The target is a Trm112 family protein from Dadabacteria bacterium.

Target sequence: MIDKELLEILVCPETGEPLEEAGREIIDRLNELVEIGTLVDRSGERVSEKIEGGLICRGGKYLYPVRENIPILLIENSIPAA

Starting antibody Fv, numbered sequentially along each chain: VH: EVQLVESGGGLIQPGGSLRLSCAASGLILSDSIMSWVRQAPGKGLEWVSVIGRYLEPVYADSVKGRFTISRDNSKNTLYLQMNSLRAEDTAVYYCARHKYGLTSWGQGTLVTVSS VL: DIQMTQSPSSLSASVGDRVTITCQASQDISIMLNWYQQKPGKAPKLLIYDASKLQTGVPSRFSGSGSGTDFTFTISSLQPEDIATYYCQQFRELIFTFGQGTRLEIK

The two are predicted to dock like this:
């Protein structure tokens, strides 16, 4: 999904910590909230499209969505994952 | 096409237990997001609980710890286990399917909690 | 929890009248608000979702508008079959909440 070489250089824009791909369990749970229509990002915008993948920092509370293989590394577009 | 039929309501004393059932047809319950909503006689609607495929069940504070939502996918049936019932739990209980709002509802089953 | 306050609690109107019901959220819920109709002795029926979108099969005399905290539900020309209680409901958070309802009667 995300190029492995790109992932190795990406860091969390909020904390500077390394990022890793979110597991299926997290993505499935968030997508159920998308289906309900209640999931919002930190800017307050509804996440209305299914999440194909995302990046989280180790132990982090927020997911950075990946759309069309492009990571969206903006704090305001991050999604509560915990 | 979608039909939801609740059952299991009745008269029960305070402190008692009941299990409500919601039989579904025209949908696959294991792929659905389902809620229980209740309505006390002459009163408004109150959401009770929701269950999804991946989400942990969520409960209204008024029932948390006493009520348990569950499903049996082999029977395509949703349940609400109600323990430690109180007079304020007296209501018609509806099951409903969530799909950008509660789009399909059952007819409701009446639970009366009275001594 | 997000509180939803409907106004009025009840109203009477004549067939053909324009009817307006309002709903106020205790915090910004964007457009994440639904409207339901409940006829006497029946289960609720979804009429409007996302504040303004008409559910399939719902007559066009029903409409909704608003965003943020203030929302309006309108029946453009009241019909006898519209006798019901109407509820707004927020879905901005999983602890869903309904307004207290507006009972509509025909004069």

Every structure and every change in binding described here is a prediction, not a measurement.

The first trial is VL Lys53Ser. This CDR-L2 lysine sits near target Arg46, putting two positive charges close together. The likely effect of the mutation is that binding gets neither stronger nor weaker. The serine makes no lasting contact with the target, and since removing the charge gains nothing clear, the repulsion probably costs little. The starting design remains the baseline.

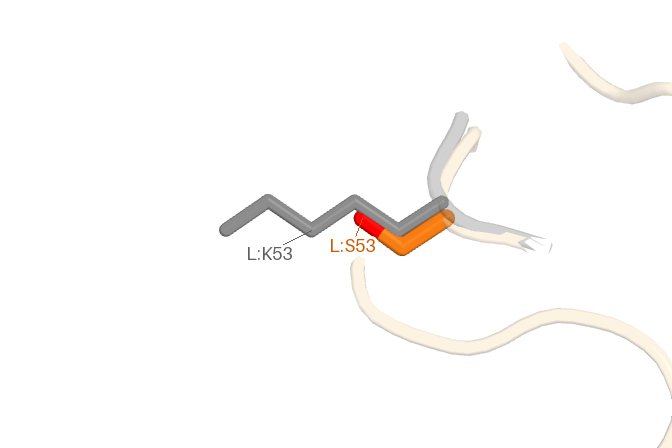
VL Lys53Ser, with the old side chain in gray and the new one in orange; target residues are blue in the close-ups, but none is near enough to appear here. Dashes in these pictures mark polar contacts in a single prediction; the description keeps to bonds found in a majority of the models.

Next is VL Glu93Gln in CDR-L3, where the glutamate only grazes target Thr38. Predicted affinity turns out essentially unchanged, and the baseline stays. Glutamine grazes Thr38 in the same way, which suggests that the charge at this peripheral position hardly matters.

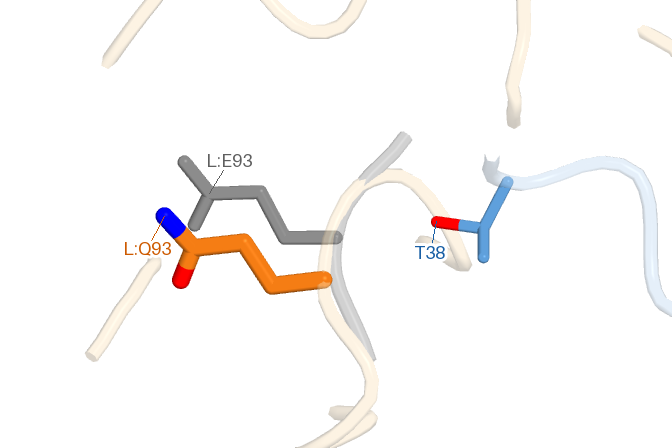
VL Glu93Gln beside target Thr38.

The third trial combines VH Ile33Tyr, VH Tyr100Asn and VL Met32Tyr. VH Ile33, in CDR-H1, rests on Glu32, Glu35 and Ile36 of a target helix. In the target loop that follows, VH Tyr100 of CDR-H3 covers Gly37 and Arg46, while VL Met32 of CDR-L1 meets Val40 and Arg46. This variant is predicted to bind the target far worse and is dropped. It has no reliable bound structure, so there are no new contacts to inspect. The added rings may crowd the interface while asparagine gives up packing, but these effects cannot be separated.

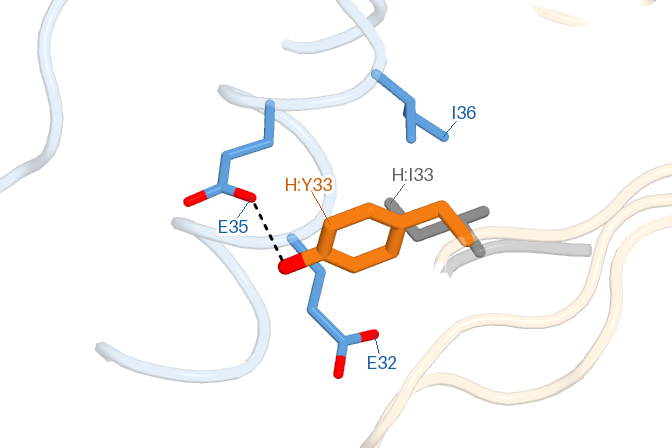
VH Ile33Tyr with target Glu32, Glu35 and Ile36.

VH His98Tyr, VL Ile31Leu and VL Asp50Tyr come together in the next trial. The CDR-H3 histidine lies against target Ile36, the CDR-L1 isoleucine brushes target Arg46, and the CDR-L2 aspartate forms a salt bridge with that arginine. Adding these mutations should make binding much weaker, so the baseline holds. The binder can no longer be placed with confidence. Tyrosine cannot replace the aspartate's charge, which is a plausible cause, though the other two mutations may contribute.

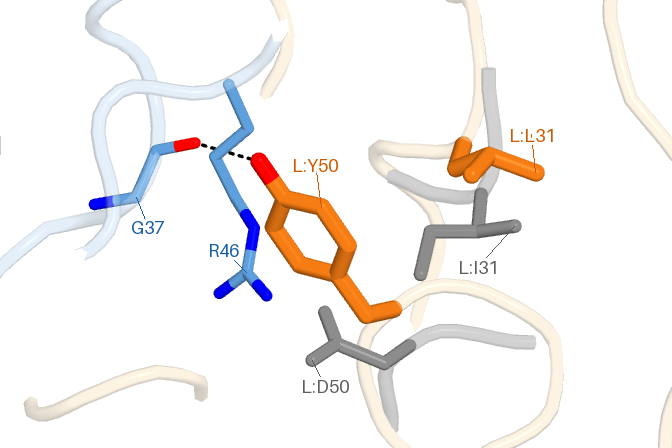
VL Asp50Tyr and VL Ile31Leu near target Gly37 and Arg46.

The fifth trial brings VH Tyr100Trp, VL Asp50Gln and VL Phe91Thr. The tyrosine and aspartate both engage target Arg46. The phenylalanine, in CDR-L3, joins the tyrosine against target Gly37 and has a backbone hydrogen bond with target Thr38. Modelled binding is far worse than that of the baseline, and none of the three is kept. No trustworthy arrangement emerges. Losing both a charge pair and an aromatic contact could loosen the hold on the loop, and the larger tryptophan may also fit poorly.

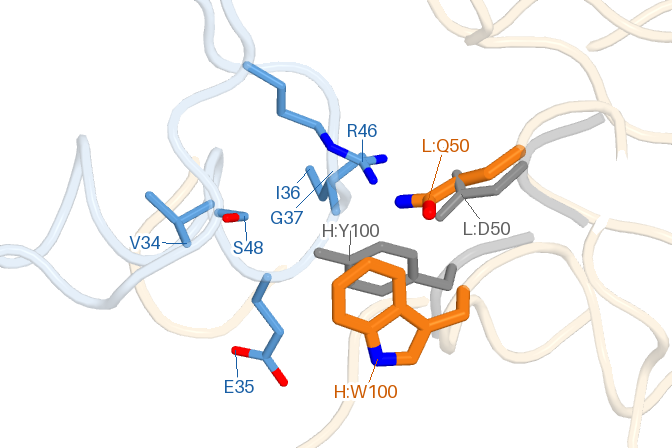
VH Tyr100Trp and VL Asp50Gln superimposed on the baseline pose, with target Val34, Glu35, Ile36, Gly37, Arg46 and Ser48.

Then come VH Gly52Asp, VH Arg53Pro and VL Leu94Arg. In CDR-H2, the glycine just reaches target Glu32, and the arginine has a backbone hydrogen bond with it. The CDR-L3 leucine leans on target Leu33 and Thr38. The likely effect is that binding gets much weaker, and the set is discarded. Without a dependable structure, chemistry can only offer suspects: aspartate puts a negative charge near a glutamate, proline removes a backbone NH and restricts the loop, and arginine brings charge to a largely nonpolar contact.

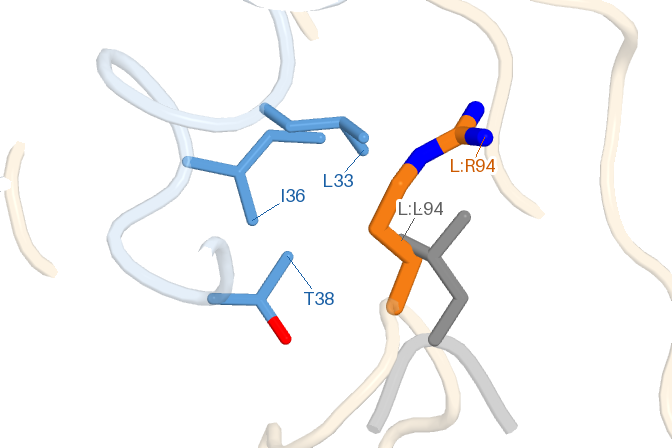
VL Leu94Arg overlaid on the baseline pose, with target Leu33, Ile36 and Thr38.

The seventh trial is VH Leu55Met with VL Asp50Asn and VL Leu94Glu. VH Leu55, in CDR-H2, lies across target Arg29, Glu32 and Leu33, with a backbone hydrogen bond to Glu32. The two VL residues supply the salt bridge to target Arg46 and the contact with Leu33 and Thr38. Computed affinity turns out far lower, leaving the baseline in place. The binding geometry is uncertain. Methionine is a fairly mild replacement, so suspicion falls more naturally on the neutralized aspartate and the new carboxylate near target Leu33, but the trial isolates neither.

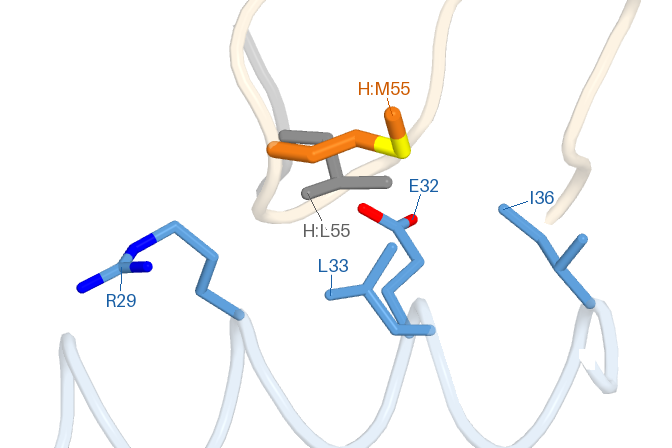
VH Leu55Met placed on the baseline pose, with target Arg29, Glu32, Leu33 and Ile36.

VH Leu55Lys now changes that same helix-facing leucine alone. This variant is expected to bind the target far worse and is not retained. Although it yields no convincing complex, the loss can this time be assigned to one position. Lysine might seem a good partner for target Glu32, but it would also lie near target Arg29 and Leu33. The site probably prefers a nonpolar side chain.

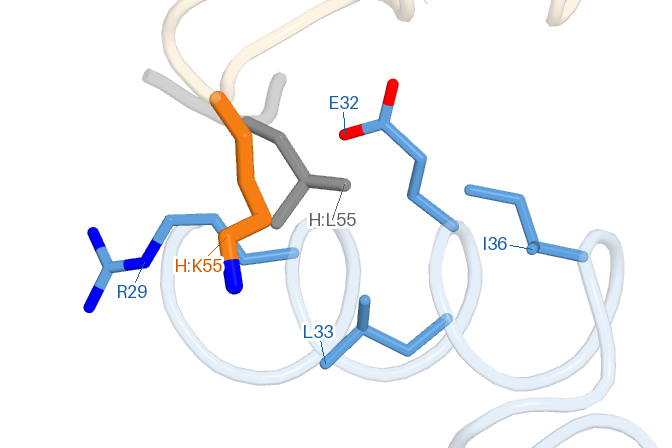
VH Leu55Lys with target Arg29, Glu32, Leu33 and Ile36.

The ninth trial joins VH Leu55Ile to two CDR-L1 mutations, VL Ser30Leu and VL Ile31Phe. VH Leu55 sits on the helix as before, VL Ser30 has no persistent contact, and VL Ile31 only skims target Arg46. Adding these mutations should make binding tighter, and all three enter the baseline. VH Ile55 keeps the backbone hydrogen bond to target Glu32 and rests against Glu32 and Leu33. VL Leu30 lightly touches target Val40 and Gly44, and VL Phe31 now lies against Arg46.

The neighbours adjust too: VL Met32 shifts from target Val40 to Thr38, VL Leu94 leaves Thr38, and VL Lys53 is no longer close to Arg46. An aromatic ring against an arginine is often favorable and could explain the gain, but no single mutation can be given the credit.

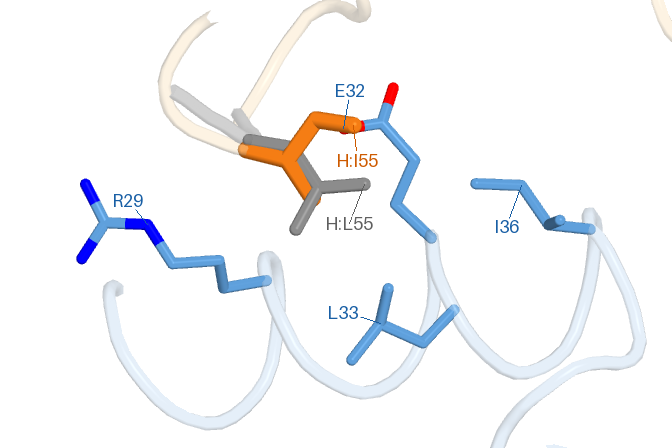
VH Leu55Ile with target Arg29, Glu32, Leu33 and Ile36.

On this new baseline, VL Asp50Glu lengthens the salt-bridge partner of target Arg46 by one methylene. Predicted binding is far worse than that of the baseline, so aspartate stays. The glutamate still forms the salt bridge, and VL Lys53 is again close to Arg46. That proximity seemed cheap in the first trial, so the contacts do not explain so large a loss. The site may need aspartate's shorter reach as well as its charge.

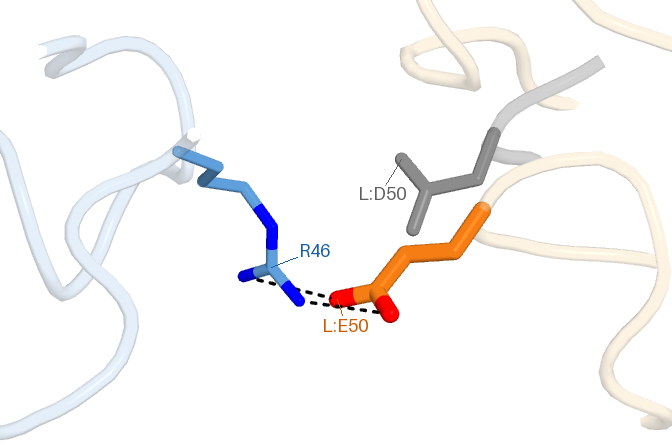
VL Asp50Glu beside target Arg46.

VL Arg92Met alters a CDR-L3 residue that has a backbone hydrogen bond with target Thr38. The likely effect is that binding gets weaker, and the arginine is kept. Methionine preserves the hydrogen bond, and VL Met32 even regains target Val40, so the contacts offer no clear reason. The arginine may help through longer-range attraction to a target that is acidic overall.

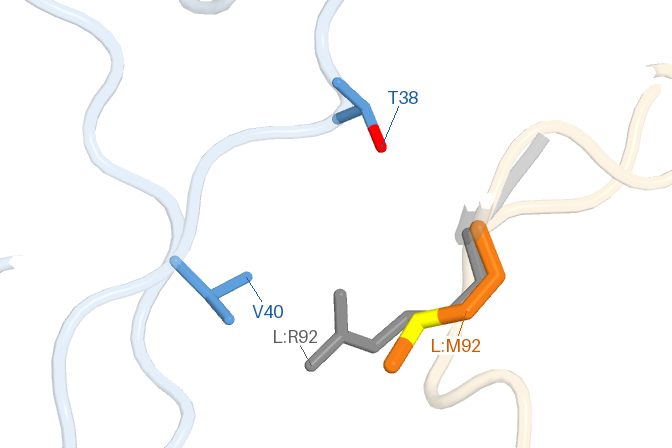
VL Arg92Met with target Thr38 and Val40.

The twelfth trial is VH Gly52Phe, at the CDR-H2 glycine that scarcely reaches target Glu32. Predicted affinity turns out higher, and the mutation joins the baseline. The ring settles against target Glu32 and Ile36, probably filling space that glycine leaves empty. Elsewhere, VH Ile55 loses its packing against Glu32, and VL Lys53 is near Arg46 again. VL Phe91 and Arg92 both lose their backbone hydrogen bonds to target Thr38, although Phe91 now rests against it. The new packing apparently outweighs these losses.

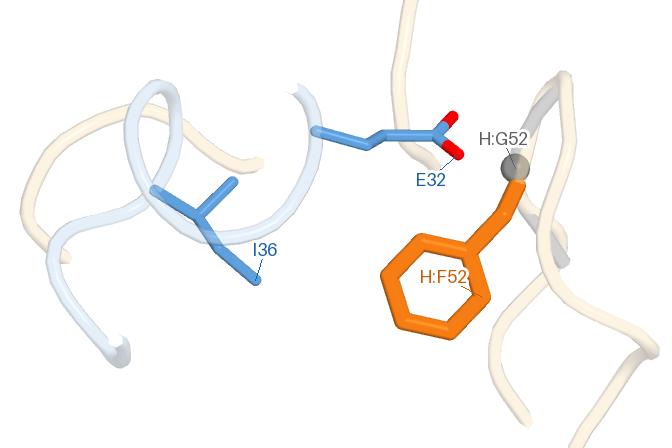
VH Gly52Phe with target Glu32 and Ile36.

Three VH mutations follow: Phe52His, Ile55His and Tyr100Trp. In the current baseline, the phenylalanine covers target Glu32 and Ile36, the isoleucine meets Arg29 and Leu33 while keeping its backbone bond to Glu32, and the tyrosine spans Ile36, Gly37 and Arg46. This variant is predicted to bind the target far worse and is set aside. Its position on the target is unresolved. Two polar rings may be poor substitutes for nonpolar side chains on the helix, while the tryptophan's share is unknown because it is again not tested alone.

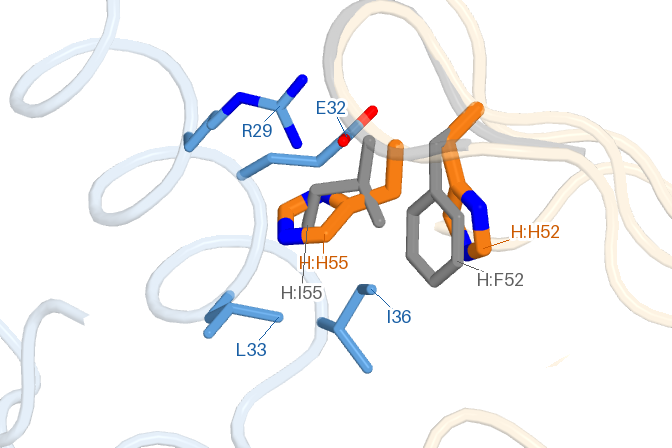
VH Ile55His and VH Phe52His with target Arg29, Glu32, Leu33 and Ile36.

VH Phe52Arg replaces only the ring over target Glu32 and Ile36. This mutation should make binding much weaker, so phenylalanine remains. No well-defined complex results. Arginine could in principle pair with Glu32, but much as with lysine at VH 55, burying a charge here probably costs more than any salt bridge returns.

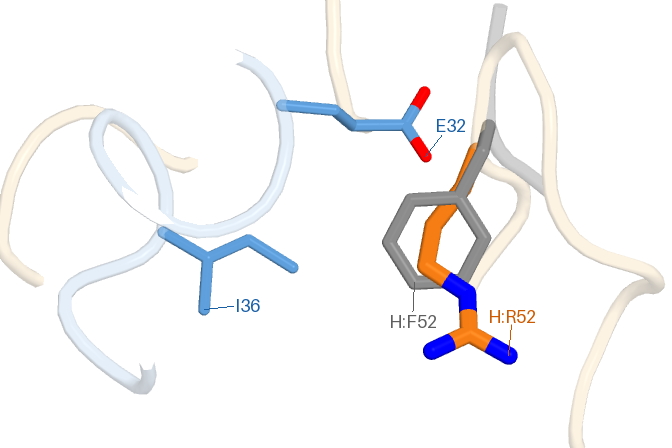
VH Phe52Arg with target Glu32 and Ile36.

VL Leu94Phe enlarges the CDR-L3 residue that touches target Leu33. Computed binding is worse than that of the baseline, and leucine is retained. Phenylalanine still meets Leu33, VH Tyr100 gains target Glu35, the backbone bonds of VL Phe91 and Arg92 to Thr38 return, and VL Lys53 is no longer near Arg46. These changes look favorable and so do not account for the result. The ring may simply fit the space less well.

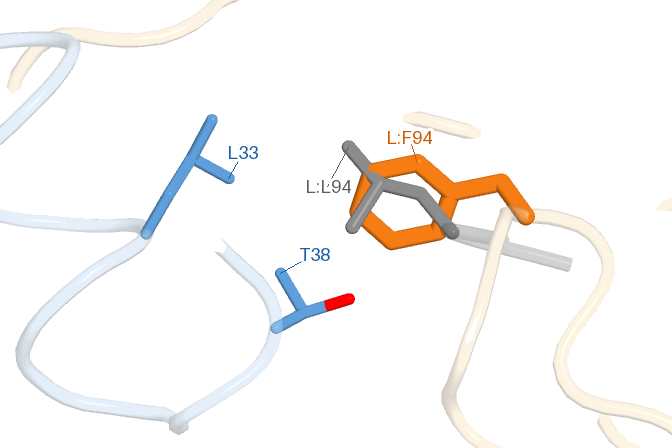
VL Leu94Phe with target Leu33 and Thr38.

The best design overall is therefore the one from the twelfth trial, carrying VH Gly52Phe, VH Leu55Ile, VL Ser30Leu and VL Ile31Phe. It is predicted to bind far better than the start, with moderate confidence in the modelled interface.

Final sequence: VH: EVQLVESGGGLIQPGGSLRLSCAASGLILSDSIMSWVRQAPGKGLEWVSVIFRYIEPVYADSVKGRFTISRDNSKNTLYLQMNSLRAEDTAVYYCARHKYGLTSWGQGTLVTVSS VL: DIQMTQSPSSLSASVGDRVTITCQASQDILFMLNWYQQKPGKAPKLLIYDASKLQTGVPSRFSGSGSGTDFTFTISSLQPEDIATYYCQQFRELIFTFGQGTRLEIK

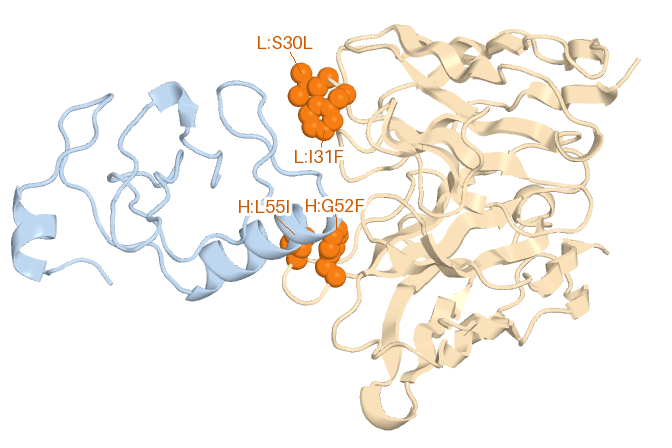
The whole final complex, with the target in pale blue, the binder in pale orange and the side chains that differ from the start as orange spheres.

The predictions favor a binder that covers the target helix around Glu32, Leu33 and Ile36 with largely nonpolar side chains: phenylalanine at VH 52, a branched aliphatic residue at VH 55 and leucine at VL 94, alongside VH Ile33 and His98. Target Glu32 is met by backbone hydrogen bonds from VH 53 to 55. On the adjoining loop, they favor aspartate at VL 50 paired with target Arg46, and the rings of VH Tyr100 and VL Phe31 against that arginine. VL Leu30, Met32 and Phe91 cover target Val40, Thr38 and Gly37, though the separate worth of these loop-packing residues is untested.

VL 53 and 93 tolerate the neutral replacements tried, whereas VL 92 is better left as arginine. The predictions argue against a positive charge at VH 52 or 55, a longer acid at VL 50 and a phenyl ring at VL 94, even where the change seems to offer a charge pair or preserve a contact.